Student: A leucine near the end of a helix lies in the site this nanobody is modelled against, on an Asp23/Gls24 family envelope stress response protein from Actinomycetes.

The target is: MTEPDLSELIADAVLATPGVASLHGGMFGEAATYLPGKRVSGVRIGDDGVEIHVAVTSGSSIRETADAVRTVVASLFTGPVHVTVEDIVRA

The starting binder is: QLQLVESGGGLVQAGGSLRLSCTASGFAFLMGWFRQGPGKEREFVASILVVVGIPYYADSVKGRFTISRDNAKNTLYLQMNSLKSEDTAVYYCAAVEKSKSLTISRSSSYKYWGKGTRVTVSS

In silico complex, binder last:
Amino acid sequence: MTEPDLSELIADAVLATPGVASLHGGMFGEAATYLPGKRVSGVRIGDDGVEIHVAVTSGSSIRETADAVRTVVASLFTGPVHVTVEDIVRA
Amino acid sequence: QLQLVESGGGLVQAGGSLRLSCTASGFAFLMGWFRQGPGKEREFVASILVVVGIPYYADSVKGRFTISRDNAKNTLYLQMNSLKSEDTAVYYCAAVEKSKSLTISRSSSYKYWGKGTRVTVSS
Repeated sequence: MTEPDLSELIADAVLATPGVASLHGGMFGEAATYLPGKRVSGVRIGDDGVEIHVAVTSGSSIRETADAVRTVVASLFTGPVHVTVEDIVRA
Repeated sequence: QLQLVESGGGLVQAGGSLRLSCTASGFAFLMGWFRQGPGKEREFVASILVVVGIPYYADSVKGRFTISRDNAKNTLYLQMNSLKSEDTAVYYCAAVEKSKSLTISRSSSYKYWGKGTRVTVSS
């Protein structure tokens, strides 16, 4: 009986965005939401809004992909949305 | 101010099918269905993340129910197949526009509600 919370909905929406290769938990796993028995990498909801950390596919515009991610997350989340591109990866 | 109007409920024999509809007066990023059986608490059935079309289901309905949405008509659907007597309930359409915090299966996460449509499954 999984009860997806907002961080999981955000992660699903981000991963569905064209140009996004993956969510990225940061070099030390610091960019994550920790839930009972699981971890949502690349999504961290805090007092200053939500942080989204992604890897972008090679050949995609970093700027356009980050803007698309921010727009999708802003449709879901009340508050500031911060997007960081951590890596560029081969599709 | 978002208004939700359900339809499609009725009497059906076990093993049968029904399709519920919910027409919304505006946009919501998460829409779904809850149900309340006689003497029971309102329980989660299914939701859809509208922008990207990703569905979520309660375990009790997976494989039997399909949630979908027609964006042009601003209408949410619940196709219910292989109905069982335990599916008897009033089915409510629910929605939320944005949130700082929510749990998809909790009724308190949803701000807008329809009046409900009754589904009765006879044996």

How should I read the comparisons?

Tutor: Every structure and outcome here comes from computation, and none from measured binding. That leucine is target Leu76. Numbering runs sequentially along each chain, without an antibody scheme. Each variant is made from, and compared with, the incumbent, the best design so far.

Student: What does K98M/S99N do in the binder's CDR3 loop?

Tutor: It is computed to be unfavorable. Binder Lys98 lies against target Ser75 and Leu76 and hydrogen-bonds to the Ala74 backbone, while binder Ser99 pairs its backbone with target Leu76 and Thr78. The variant has no reliable placement, and neither edit can be blamed separately.

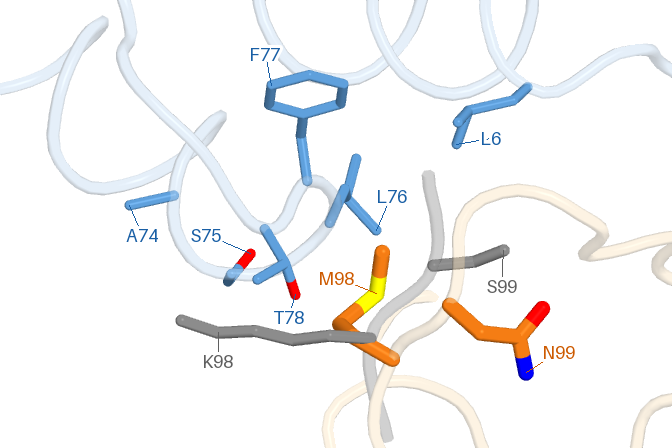
K98M/S99N beside target Ala74 to Thr78, with old side chains gray, new ones orange and target residues blue. In every panel, a dashed line is a polar contact in that particular model; a bond that most other predictions lack is treated as absent in the text.

Student: And T103I, further along that loop?

Tutor: Predicted binding is essentially unchanged, so the incumbent stays. Threonine and isoleucine both rest against target Glu3, suggesting that the hydroxyl adds little there.

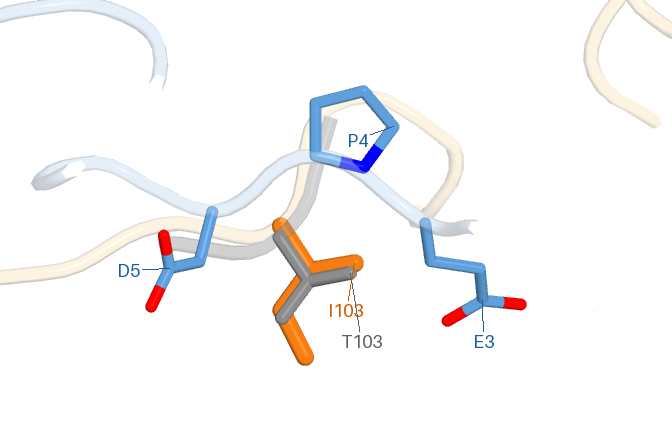
T103I beside target Glu3, Pro4 and Asp5.

Student: What about S99T/I104V?

Tutor: It is predicted to bind more tightly and becomes the incumbent. Binder Thr99 bonds to target Thr78, though the backbone bond to Leu76 drops out. Binder Val104 keeps isoleucine's backbone pairing and packing with target Pro4, and both it and binder Leu102 now reach target Leu9. The smaller valine may let the loop settle closer, but either edit could be responsible.

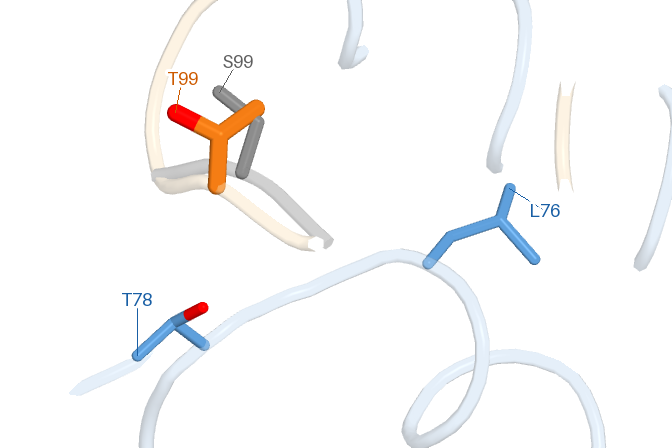
S99T beside target Leu76 and Thr78.

Student: How does Y56N fare, at the edge of CDR2?

Tutor: It brings a large predicted loss. Binder Tyr56 covers target Pro4 and Leu9 and hydrogen-bonds to Asp12. Asparagine is probably too short to do both jobs, and the variant finds no dependable pose.

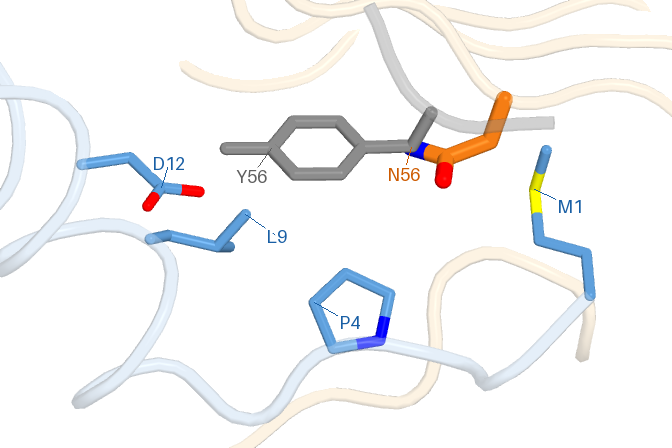
Y56N beside target Pro4, Leu9 and Asp12.

Student: And F29I/Y56M, which also involves CDR1?

Tutor: The calculation strongly disfavors it, leaving its placement uncertain. In the incumbent, binder Phe29 touches target Leu76. Methionine at 56 is hydrophobic but lacks tyrosine's ring and the hydroxyl for target Asp12. That could explain the result, although branched isoleucine at 29 may contribute.

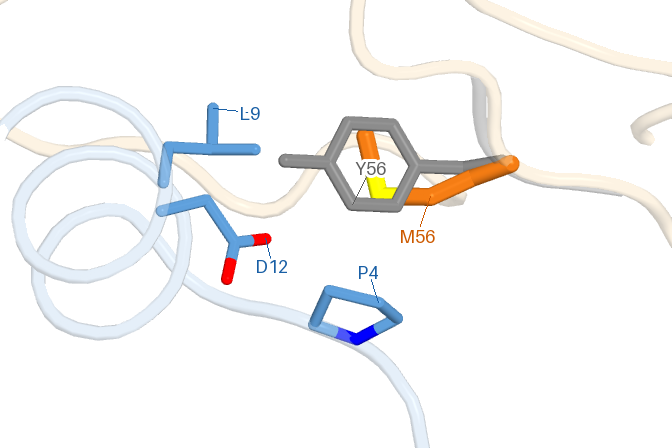
Y56M overlaid on the incumbent's pose, beside target Pro4, Leu9 and Asp12.

Student: What happens with K98W/S105K?

Tutor: It is predicted to destabilize the complex greatly. Binder Lys98 runs along target Ser75 to Thr78, whereas binder Ser105 only grazes target Glu3. Rigid tryptophan may fit poorly where flexible lysine lay. With no trustworthy pose, there is no evidence that the new lysine pairs with that glutamate.

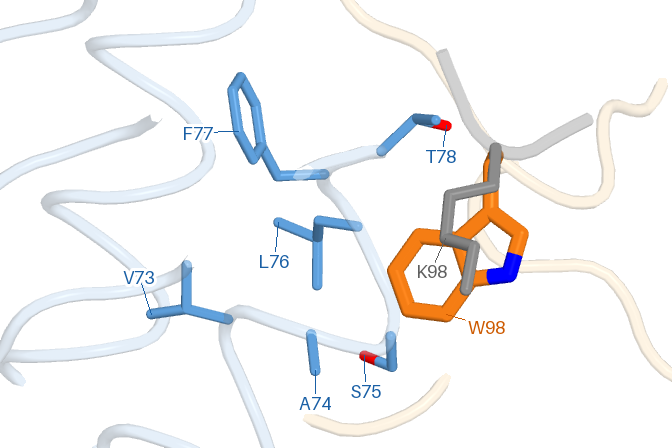
K98W overlaid on the incumbent's pose, beside target Val73 to Thr78.

Student: What of L49F/L102F?

Tutor: That variant is predicted to bind far more weakly, with no settled arrangement. Binder Leu49 contacts target Leu9, Ala13 and Leu76. Binder Leu102 sits against target Leu6 and Leu9, pairing backbones with Leu6. These surfaces are hydrophobic, but one or both rings may be too bulky for them.

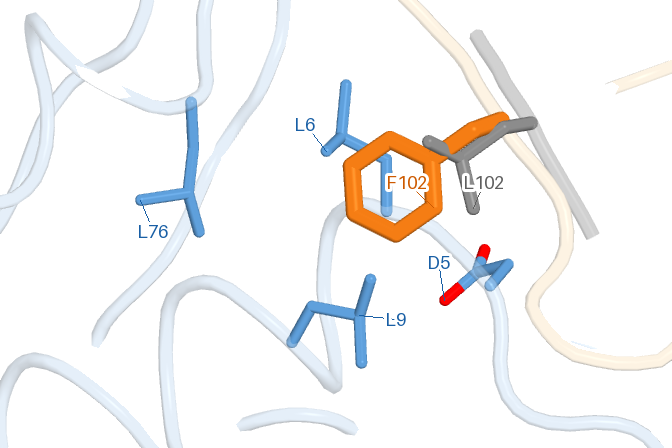
L102F overlaid on the incumbent's pose, beside target Leu6, Leu9 and Leu76.

Student: How about T99N/L102P?

Tutor: It is computed to be very unfavorable, and its contacts cannot be assigned. Proline has no backbone amide hydrogen, so it could disrupt the pairing of binder Leu102 with target Leu6. Asparagine might also disturb the bonding of binder Thr99 to target Thr78.

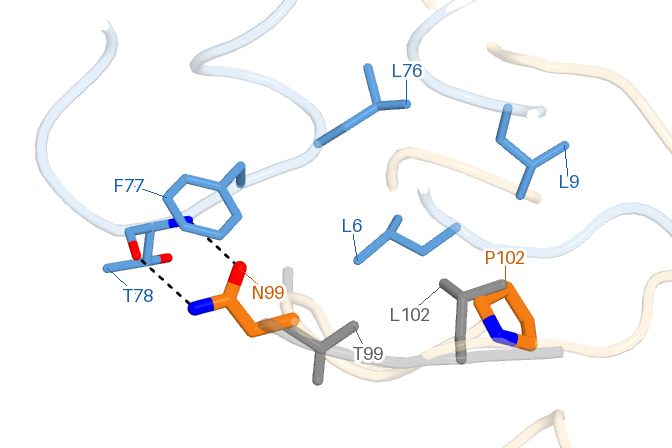
T99N/L102P beside target Leu6, Leu9, Leu76 and Thr78.

Student: And T99Y/V104W?

Tutor: A large predicted loss follows, without a credible pose. Binder Thr99 and Val104 are compact, beta-branched residues whose backbones bond to target Thr78 and Pro4 respectively. Big aromatic groups plausibly prevent so close an approach, though the two effects are not separated.

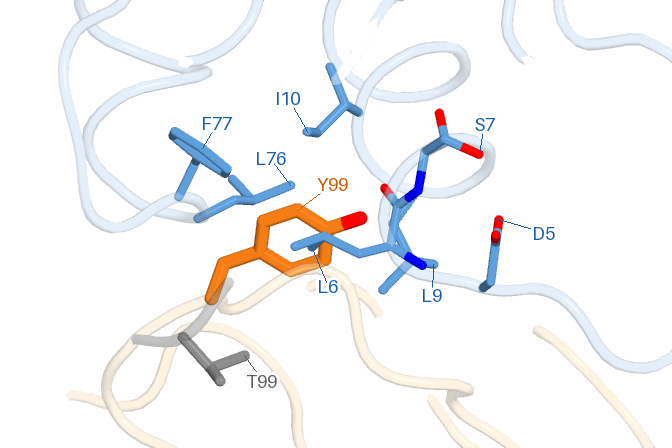
T99Y overlaid on the incumbent's pose, beside target Leu6, Leu9, Leu76 and Phe77.

Student: What does L102Y do alone?

Tutor: It is strongly disfavored by the calculation. Leucine's fit against target Leu6 and Leu9 gives way to an unresolved complex. Here position 102 alone accounts for the loss, probably because tyrosine is too large or too polar for that patch.

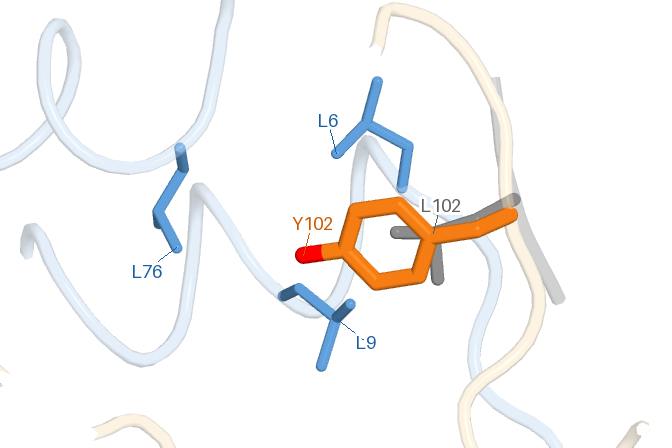
L102Y beside target Leu6, Leu9 and Leu76.

Student: Where does V51N/T103H land?

Tutor: It is predicted to bind more weakly. Binder Val51 only brushes target Val72 and Ser75, whereas asparagine hydrogen-bonds to Ser75. Binder His103 keeps the contact with target Glu3 and adds Asp5. However, binder Val52 loses target Ala13, and binder Lys98 loses its bond to target Ala74. New local contacts may come at the expense of fit elsewhere.

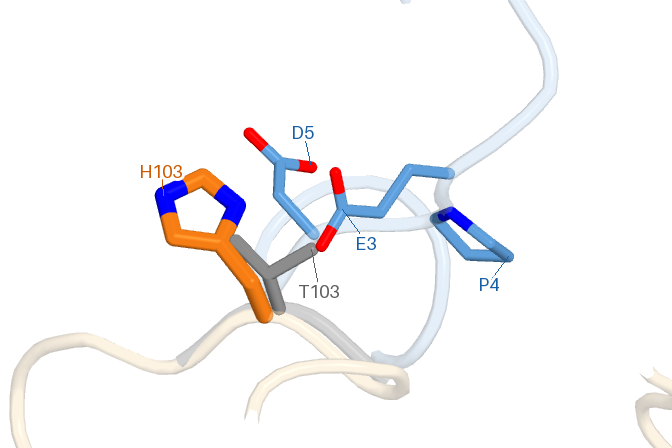
T103H beside target Glu3, Pro4 and Asp5.

Student: What about K98T/S105R?

Tutor: This pair is predicted to destabilize the complex severely, and no clear pose emerges. Threonine probably cannot match the reach of binder Lys98 along target Ala74 to Thr78. Yet a long, positive residue again replaces binder Ser105 near target Glu3, so the cause remains ambiguous.

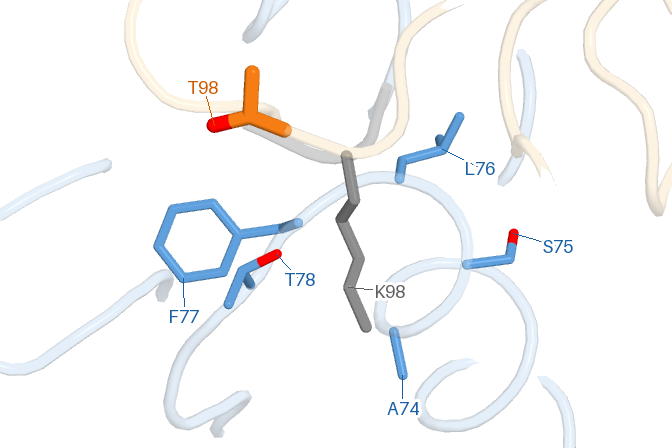
K98T beside target Ala74 to Thr78.

Student: And S105A/R106N?

Tutor: That is a predicted gain, and both edits carry forward. The old serine and arginine each only skim target Glu3. Now binder Ala105 nestles against it, while Asn106 makes no lasting target contact. A methyl group may suit the glutamate's carbon chain, but replacing arginine could matter too.

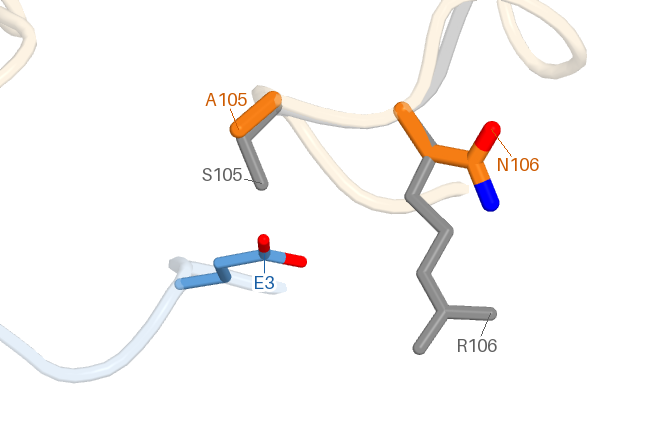
S105A/R106N beside target Glu3.

Student: What does F29M do?

Tutor: It is predicted to bind far more tightly and becomes the incumbent. Methionine lies against target Leu76, as phenylalanine did. Nearby, binder Thr99 regains its backbone bond with Leu76. Binder Lys98 engages target Ser75 and Thr78 more clearly while losing its bond to Ala74, so that bond appears dispensable. Flexible methionine may let CDR3 seat better, although its own contact does not explain so large a gain.

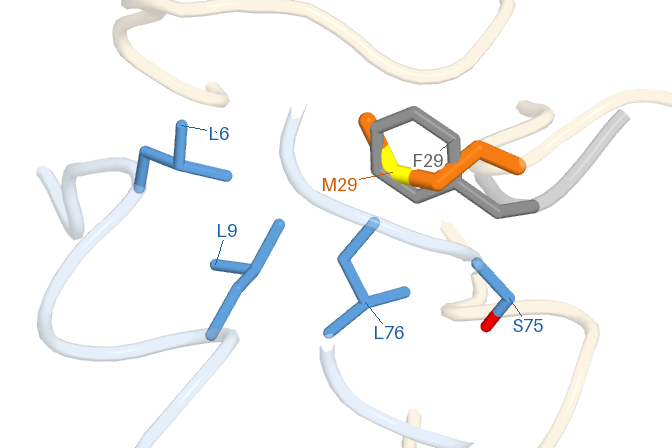
F29M beside target Leu6, Leu9, Ser75 and Leu76.

Student: How does L102Q compare?

Tutor: It is computed to be highly unfavorable. The binder shifts, and Gln102 leaves target Leu6 and Leu9 for glancing contacts around Ile45 and Phe77. Binder Val104 loses target Pro4, and binder Lys98 its bond to target Thr78, while framework Phe34 and Phe44 meet the target's N-terminus. Glutamine is near leucine in size, so this position seems to need hydrophobicity as well as fit.

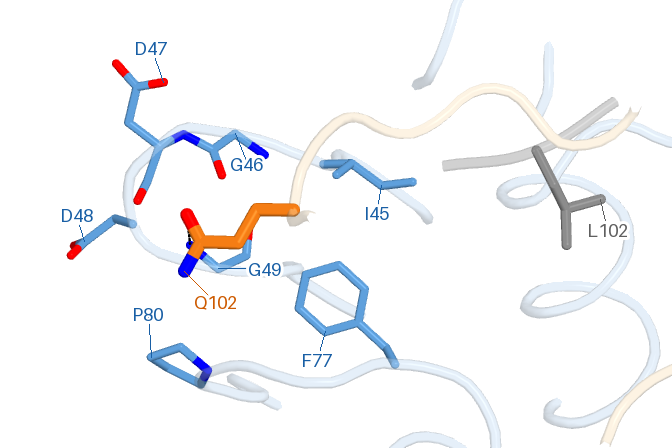
L102Q with the incumbent overlaid on the variant's pose, beside target Ile45 to Gly49, Phe77 and Pro80.

Student: And K98W/T99H?

Tutor: The predicted loss is large. Binder Lys98 and Thr99 hold target Ser75 to Thr78 through packing and backbone bonds, and the variant cannot be placed with confidence. Either ring might crowd that close pairing.

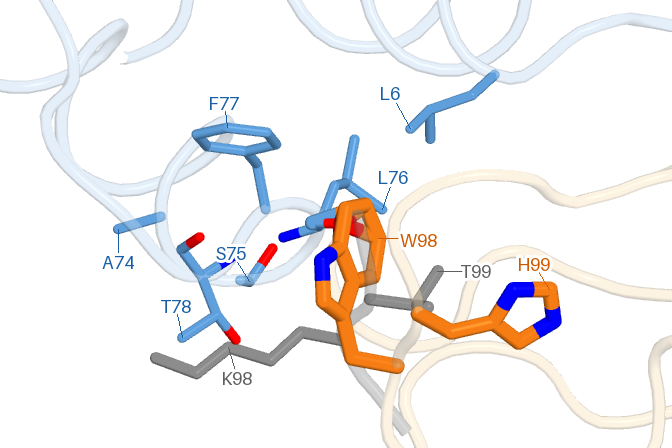
K98W/T99H beside target Leu6 and Ala74 to Thr78.

Student: Which design is best overall?

Tutor: The one carrying F29M/S99T/I104V/S105A/R106N. It is predicted to bind far more tightly than the start, with a confidently modelled interface.

Its sequence is: QLQLVESGGGLVQAGGSLRLSCTASGFAMLMGWFRQGPGKEREFVASILVVVGIPYYADSVKGRFTISRDNAKNTLYLQMNSLKSEDTAVYYCAAVEKTKSLTVANSSSYKYWGKGTRVTVSS

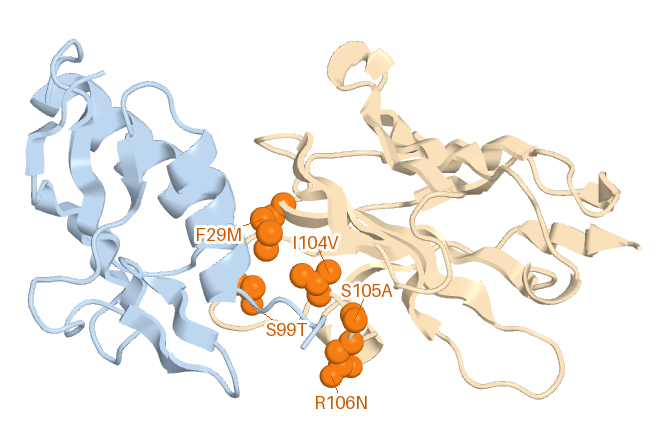
The whole final complex, with the target pale blue, the binder pale orange and side chains that differ from the start as orange spheres.

Student: So what does this target want from a binder?

Tutor: The predictions favor hydrophobic cover for its helices, flanked by backbone pairing with its loops. On target Leu6 and Leu9, they favor a medium aliphatic side chain, binder Leu102. Against target Leu76, flexible methionine is preferred to phenylalanine at binder position 29. Binder Tyr56 supplies a ring for target Pro4 and Leu9 and a hydrogen bond for Asp12, with binder Leu49, Val52 and Ile54 extending the packing along that helix.

For the loops, the favored design has compact binder Thr99 at target Leu76 and Thr78, Val104 at target Pro4, and Ala105 at target Glu3, with long, flexible binder Lys98 along target Ser75 to Thr78. These preferences are less certain because they come from paired edits. Binder position 103 accepts threonine or isoleucine.

The predictions argue against tyrosine or glutamine at binder position 102 and against giving up Tyr56. More tentatively, they disfavor bulky rings at 98, 99 and 104, proline or phenylalanine at 102, and long, positive side chains at 105.